# Fitting a minibinder to the loops of bacterial thioredoxin

The site on bacterial thioredoxin poses a mixed chemical problem. Its loops expose nonpolar side chains beside backbone groups able to form hydrogen bonds, and charged residues lie nearby. A binder has to make up for whatever water it displaces from each.

Target sequence: MAKVIDQSEFGNLVLKSEGVVLVDFFAIWCGPCKALAPILEEVSSEVKETASVYKVDIDQSQALAQEYRVMSVPTLKIFKNGEVVETIVGLQSKGVLLDKLNYYAG

Starting design, a 69-residue minibinder: GPEFRVEIEEDGDFIYIYVYRIDEDGDEEEIQRLVQGREDIPSTLVILLPEGYVIDLDVENKTMRVRRR

Predicted starting complex, target first:
């Protein structure tokens, strides 16, 4: 399951992670974000041994959204060892996400 | 309310999306730029704007709608 996390959880779950973490910056009112949600559940299930998948609500965690300069929703950021290695804007297919996560985990 | 214009450019392997604000004199200011690989471009995009406005962009049909969230 792709857990929604907030500012207090972000440090430990994303920044202190020694692995690959995908973070979906989303909004509840965003149509493409709603379409992405089931795709992220599948991705999360399929990569659970090699990567983590989290979600951040930009309205509930505005400071995080500003820090990472989220200018559109959804915005996906891939972290490796606590640092952003890729930013992907908009709705994405499961295949694209799996390929990218496996690449960085490799 | 404020007036906006979006421009979509394809250049090689990348898609560039520019957002302009148009003032009351008709002058345009680039306020945002998004860049993404052509193979990763979504068919639709929701762009966040100042003061709680958003653009719903239909990238495929090159149409947009400005609304307040």
């Amino acid at each position: 399951m792709a857990k929604v996390i907030d500012q207090s959880e972000f440090g430990n779950l994303v920044l202190k992670s020694e692995g690959v973490v995908l973070v979906d910056f989303f909004a509840i009112w965003c149509g493409p974000c709603k379409a992405l949600a089931p795709i992220l559940e599948e991705v999360s299930s399929e990569v659970k041994e090699t990567a983590s998948v989290y979600k951040v609500d930009i309205d509930q965690s505005q400071a995080l959204a500003q820090e990472y300069r989220v200018m559109s929703v959804p915005t996906l950021k891939i972290f490796k060892n606590g640092e952003v290695v890729e930013t992907i804007v908009g709705l994405q297919s499961k295949g694209v996400l799996l390929d990218k996560l496996n690449y960085y985990a490799g | 309310g404020p007036e906006f214009r979006v421009e979509i450019e394809e250049d090689g392997d990348f898609i560039y999306i520019y957002v302009y604000r148009i003032d009351e004199d008709g002058d345009e200011e680039e306020i945002q730029r998004l860049v993404q690989g052509r193979e990763d471009i979504p068919s639709t995009l929701v762009i966040l704007l100042p003061e709680g406005y958003v653009i719903d962009l239909d990238v495929e049909n090159k149409t947009m709608r400005v609304r307040r969230r």

All structures and effects on binding described here come from computational prediction, and none is measured in a laboratory.

## Glutamine 36 to leucine, valine 46 to asparagine

Binder Gln36 rests on target Ile88 and Val89 and hydrogen-bonds to the latter's backbone. Binder Val46 meets target Trp29, Pro32 and Val73, pairing backbones with Val73. The predicted call for these mutations is strongly unfavorable. No reliable pose emerges, perhaps because asparagine puts a polar amide against nonpolar surface, though either mutation could contribute.

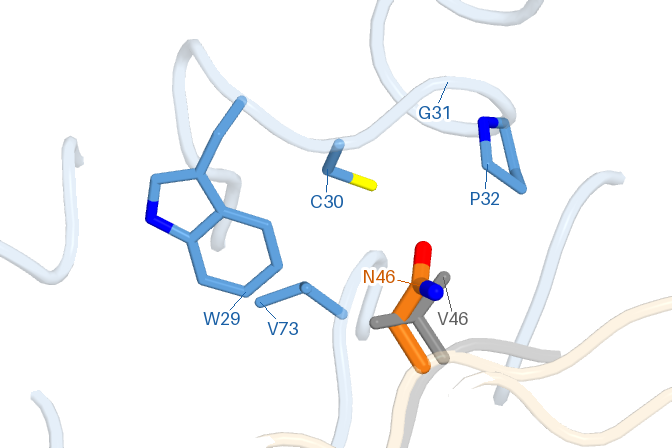
Valine 46 to asparagine, with the old side chain gray, the new one orange, and target Trp29, Pro32 and Val73 blue. The close-ups each come from a single predicted structure, whose polar contacts are dashed; a bond that most other predictions lack is treated as absent in the text.

## Arginine 21 to glutamate, valine 46 to tyrosine

Binder Arg21, on the second strand, has no stable target contact, while Val46, on the fourth, sits against target Trp29, Pro32 and Val73. After both mutations, the binder is predicted to bind far more loosely. Its placement becomes uncertain, plausibly because tyrosine is too large.

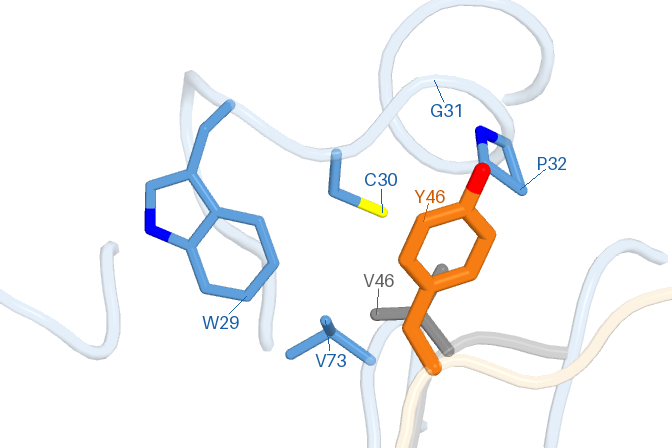
Valine 46 to tyrosine beside target Trp29, Gly31, Pro32 and Val73.

## Valine 46 to glutamate

Binder Val46, on that same nonpolar patch, now changes alone. Compared with the best design so far, this candidate shows a large loss of predicted affinity. It finds no dependable pose, probably because burying a carboxylate here costs hydration without supplying a countercharge.

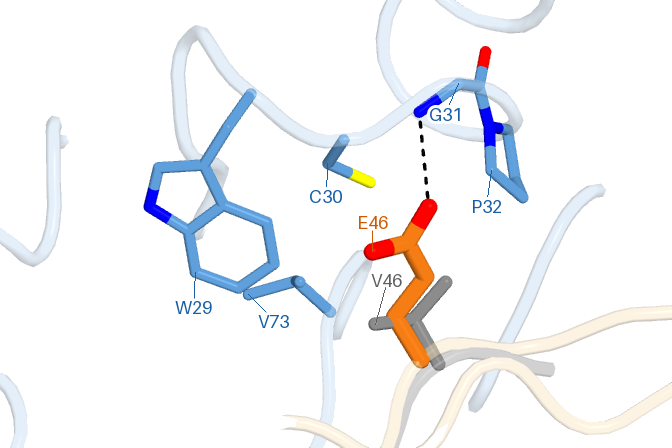
Valine 46 to glutamate beside target Trp29, Pro32 and Val73.

## Valine 46 to tyrosine

Tyrosine again replaces the binder valine facing target Trp29 and Pro32, with binder Arg21 retained. If this mutation is introduced, the computed verdict is severe impairment. Tyrosine alone suffices to unsettle the pose, suggesting that the patch needs a compact side chain as well as a nonpolar one.

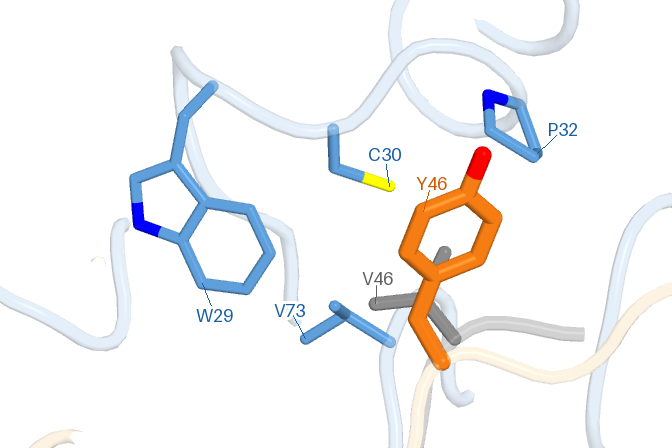
Valine 46 to tyrosine near target Trp29, Cys30, Pro32 and Val73.

## Leucine 48 to proline

Binder Leu48 contacts target Trp29, Ile58 and Val70 through Val73, and pairs backbones with Met71. The entry for proline is a large predicted regression from the best design so far. No convincing complex forms. Proline lacks an amide hydrogen and bends strands, so it likely disrupts both pairing and packing.

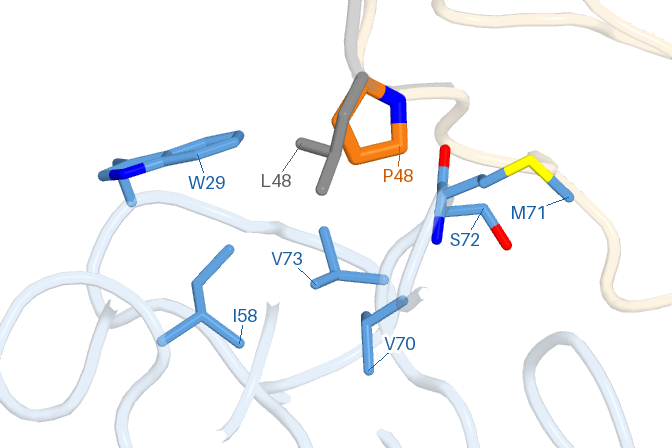
Leucine 48 to proline, overlaid on the earlier design's pose, with target Trp29, Ile58 and Met71.

## Leucine 48 to tyrosine, arginine 67 to methionine

Binder Leu48 lies among target Trp29, Ile58 and Met71, while binder Arg67 only grazes Trp29. These mutations are expected to weaken binding. Tyr48 keeps the backbone bond but loses target Val70 and Ser72, and Met67 makes no lasting contact. Binder Ser43 and Thr44 gain backbone bonds to target Leu91, while binder Leu34 and Leu45 lose packing. The larger ring may shift the binder.

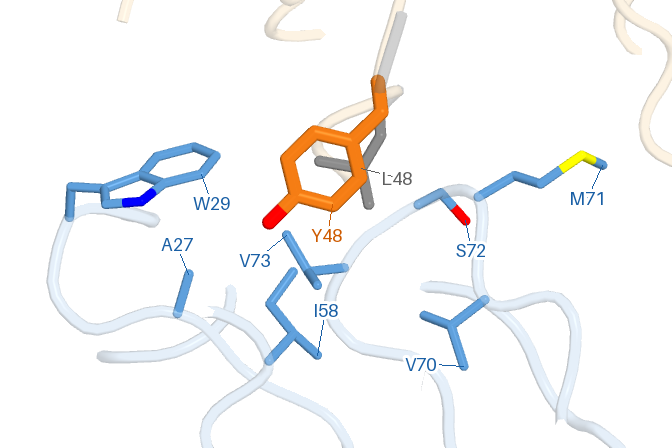
Leucine 48 to tyrosine among target Trp29, Ile58, Met71 and Val73.

## Leucine 34 to lysine, leucine 45 to serine

Binder Leu34 covers target Met71, and binder Leu45 covers target Val89. Evaluated for binding, the pair receives an unfavorable prediction. Lys34 hydrogen-bonds to target Ser72, Ser45 hardly reaches the target, and binder Gln36 loses its bond to target Val89. New polar contacts apparently fail to repay the lost nonpolar cover.

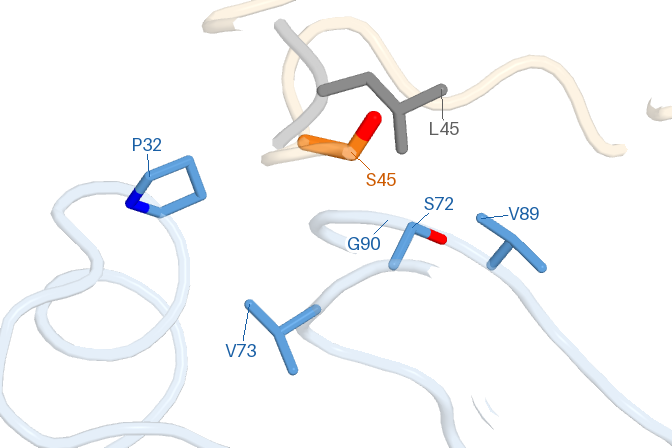
Leucine 45 to serine near target Pro32, Val73, Val89 and Gly90.

## Isoleucine 47 to leucine

Binder Ile47, on the fourth strand, only brushes target Met71 and Ser72. After this mutation, the binder is predicted to bind tighter. Leu47 touches the same residues just as lightly, so contacts do not explain the gain. The mutation is carried forward.

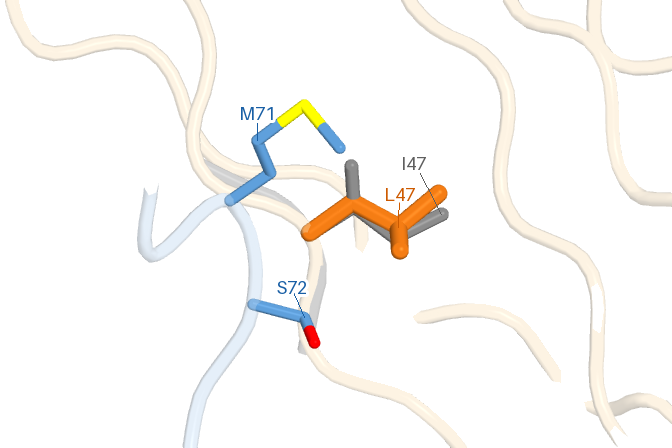
Isoleucine 47 to leucine beside target Met71 and Ser72.

## Leucine 34 to isoleucine, leucine 49 to alanine

Binder Leu34 leans on target Met71 from the third strand, and binder Leu49 has no regular target partner. Against the best design so far, this candidate shows a gain in predicted affinity. Ile34 now meets target Val89, and binder Gln32 gains a hydrogen bond to the target's Met71 backbone, although binder Leu48 releases target Val70 and Val73. The third strand may sit better, but neither mutation can be credited alone. Both are kept.

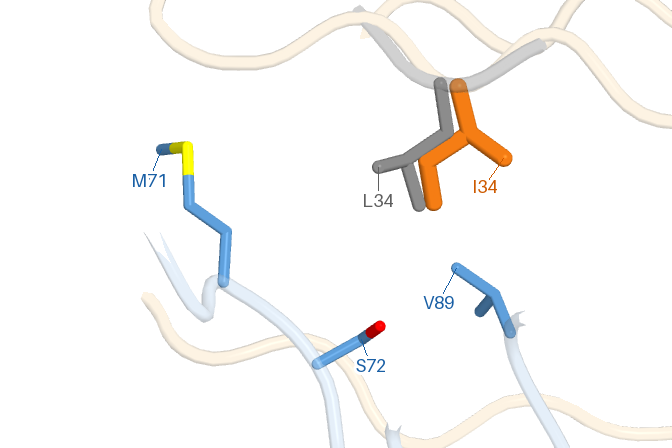
Leucine 34 to isoleucine with target Met71, Ser72 and Val89.

## Leucine 48 to methionine, arginine 69 to methionine

Binder Leu48 and Arg69 both touch target Trp29, and Arg69 forms a salt bridge with target Asp59. With both methionines introduced, the modelled verdict is impairment. Met48 retains leucine's contacts and adds target Val70. Met69 stays on Trp29, which binder Val46 leaves. Losing the salt bridge is a plausible cost, though it is not isolated here.

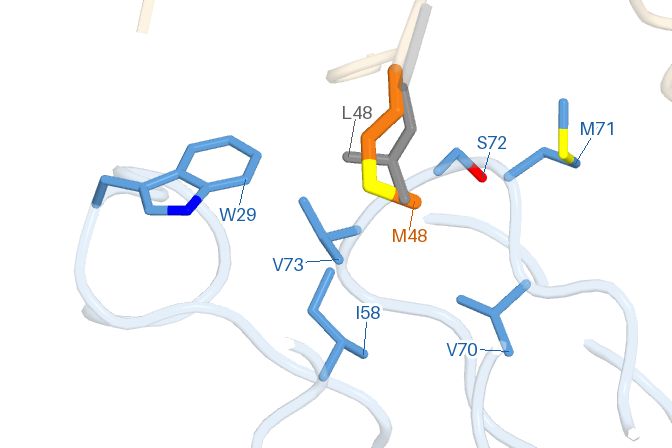
Leucine 48 to methionine among target Trp29, Ile58, Val70 and Met71.

## Aspartate 40 to asparagine, leucine 48 to serine

Binder Asp40, in a loop, bonds through its backbone to target Gln92 and pairs with target Lys100, close to the like-charged Glu86. Binder Leu48 sits against target Trp29, Ile58 and Met71. This entry is a steep predicted regression. The pose is unresolved, possibly because serine is too small and polar to replace leucine.

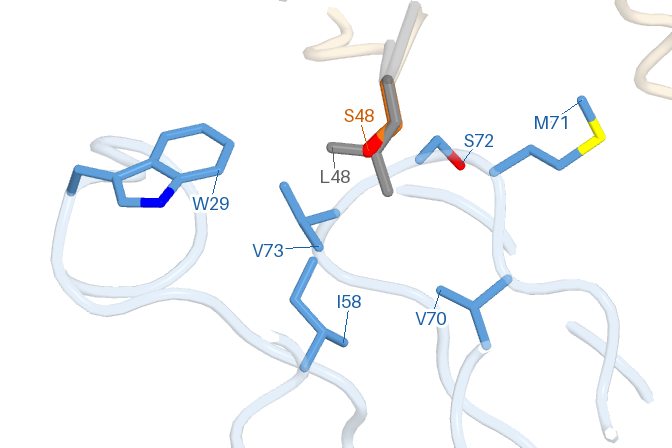
Leucine 48 to serine, overlaid on the earlier design's pose, with target Trp29, Ile58 and Met71.

## Proline 42 to leucine

Binder Pro42 lies in a loop against target Gly90. Leucine is expected to weaken binding greatly. It contacts target Leu91 instead, and binder Asp40 loses its salt bridge to target Lys100. Proline's compact, rigid ring probably sets the loop's shape.

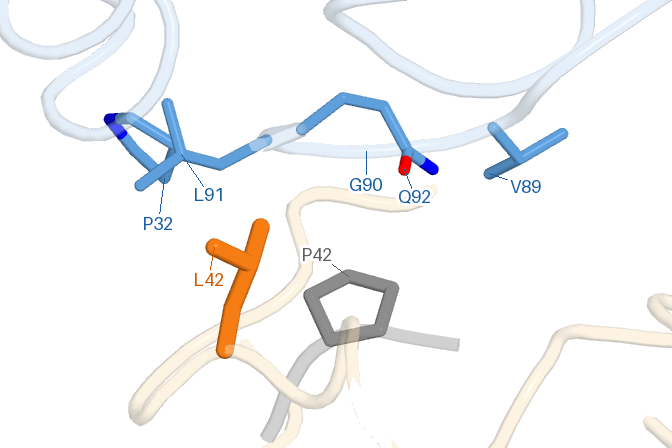
Proline 42 to leucine near target Gly90, Leu91 and Gln92.

## Glutamine 32 to methionine, aspartate 40 to tryptophan

Binder Gln32 touches target Met71 and bonds to its backbone, while binder Asp40 engages target Gln92 and Lys100. The computed call on these mutations is unfavorable. Met32 keeps the packing without the hydrogen bond. Trp40 keeps the Gln92 bond and lies on target Val96 and Lys100, without a salt bridge. The added nonpolar contact seems a poor exchange.

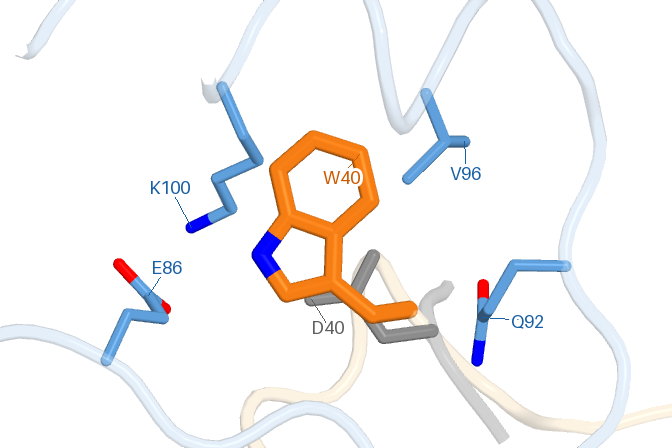
Aspartate 40 to tryptophan with target Glu86, Gln92, Val96 and Lys100.

## Leucine 45 to arginine, leucine 48 to glycine

Binder Leu45 contacts target Val89, and binder Leu48 contacts target Trp29, Ile58, Met71 and Ser72. After these mutations, predicted binding is far looser. No trustworthy pose remains. Glycine removes a side chain and loosens the strand, while arginine brings charge to nonpolar surface, and either could be responsible.

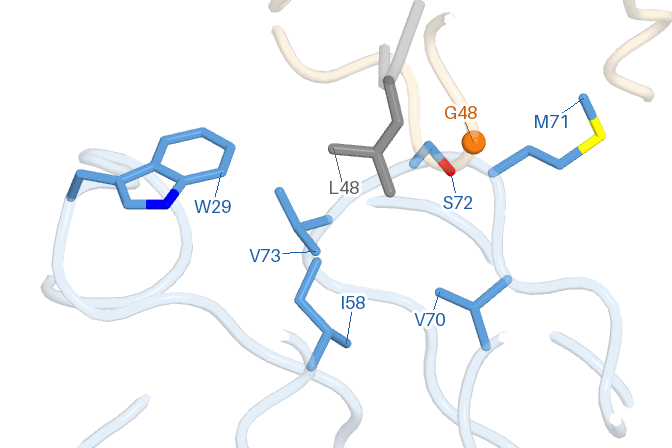
Leucine 48 to glycine, overlaid on the earlier design's pose, with target Trp29, Ile58 and Met71.

## Proline 42 to tyrosine, valine 54 to leucine

Binder Pro42 meets target Gly90, and binder Val54, on the fifth strand, meets target Trp29. Relative to the best design so far, the candidate shows a large loss of computed affinity. Leu54 retains Trp29, but Tyr42 only skims target Val89 through Gln92, and binder Asp40 loses its Gln92 bond. As with leucine, replacing proline may distort the loop.

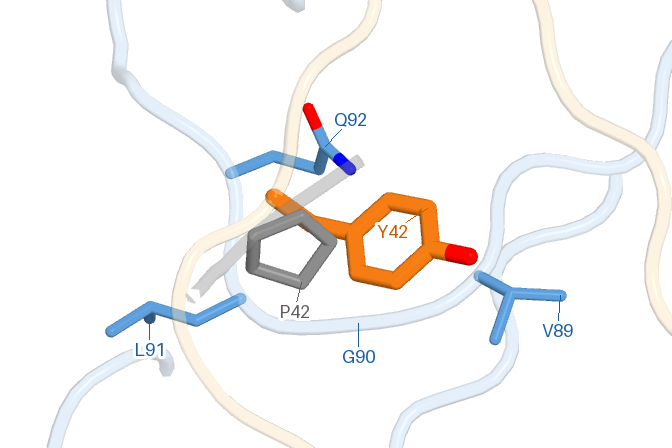
Proline 42 to tyrosine beside target Val89, Gly90, Leu91 and Gln92.

## Glutamine 36 to phenylalanine, leucine 48 to glutamine

Binder Gln36 bonds to the target's Val89 backbone, and binder Leu48 occupies the patch around target Ile58. If both are replaced, the predicted verdict is severe impairment. The binder cannot be placed reliably. Phenylalanine cannot make that side-chain bond, and glutamine brings polarity to an oily surface, so both may hurt.

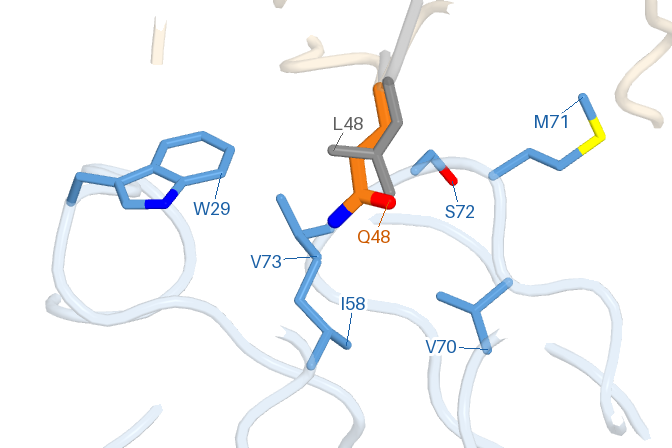
Leucine 48 to glutamine, overlaid on the earlier design's pose, with target Trp29, Ile58 and Met71.

## Isoleucine 31 to valine, aspartate 40 to serine

Binder Ile31 grazes target Met71, while binder Asp40 sits near both Lys100 and Glu86 of the target. This entry is a predicted improvement on the best design so far. Val31 has no persistent contact, and Ser40 keeps the backbone bond to target Gln92. Binder Glu39 takes over the Lys100 salt bridge, though it too lies near Glu86. Its longer reach may suit the lysine, offsetting losses such as binder Gln32's hydrogen bond. The mutations' effects are not separated, and both are carried forward.

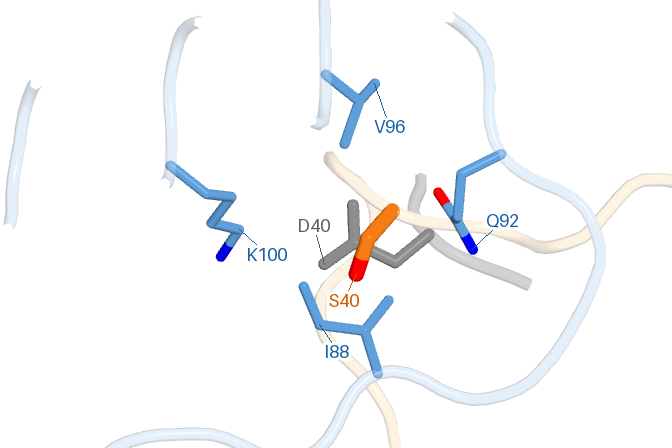
Aspartate 40 to serine with target Ile88, Gln92, Val96 and Lys100.

## Isoleucine 41 to tyrosine, leucine 45 to glutamine

Binder Ile41 lightly touches target Leu91 and Gln92, and binder Leu45 now only brushes target Val89 and nearby residues. These mutations are expected to weaken binding sharply. Tyr41 holds no contact, and Gln45 hydrogen-bonds to target Ser72. Binder Ile34 moves from target Val89 to Met71, and binder Gln36 loses its Val89 bond, suggesting that the third strand is displaced.

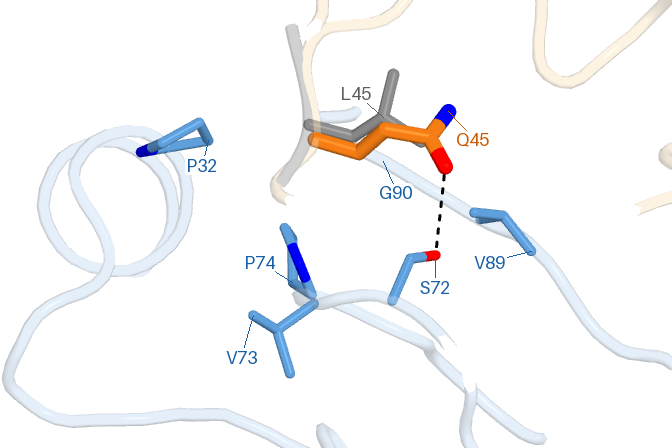
Leucine 45 to glutamine near target Ser72, Val73 and Val89.

## The resulting design

The best design overall carries isoleucine 31 to valine, leucine 34 to isoleucine, aspartate 40 to serine, isoleucine 47 to leucine and leucine 49 to alanine. Its predicted binding ranks far above the start, with a confidently modelled interface.

Final sequence: GPEFRVEIEEDGDFIYIYVYRIDEDGDEEEVQRIVQGRESIPSTLVLLAPEGYVIDLDVENKTMRVRRR

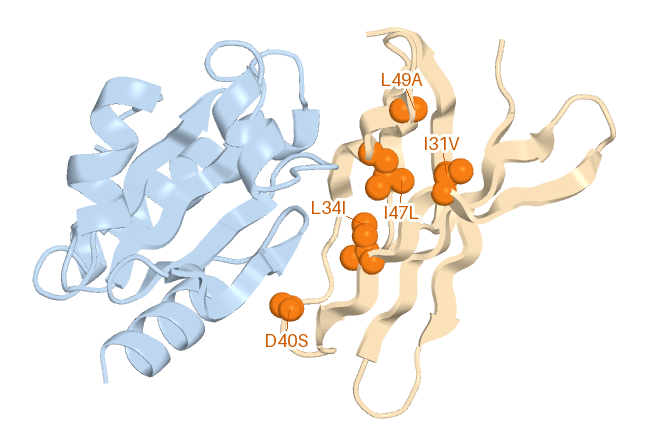
The whole final complex, with the target pale blue, the binder pale orange and side chains that differ from the start as orange spheres.

## What this target wants

The predictions favor a binder whose fourth strand and preceding loop pair backbones with target Met71, Val73 and Leu91. Binder position 46 prefers a compact, nonpolar valine against target Trp29 and Pro32, and position 48 prefers leucine against target Trp29, Ile58 and Met71. Proline is favored at binder position 42, over target Gly90.

Around this core, the favored design places binder Ile34 and Gln36 on target Val89, and binder Val54 on target Trp29. Salt bridges join binder Glu39 to target Lys100 and binder Arg69 to target Asp59. A small serine suffices at binder position 40, which bonds through its backbone.

The predictions most directly disfavor glutamate or tyrosine at binder position 46, proline at 48 and leucine at 42. Paired mutations also argue against polar residues at 45, small or polar residues at 48, and trading salt bridges or hydrogen bonds for nonpolar bulk.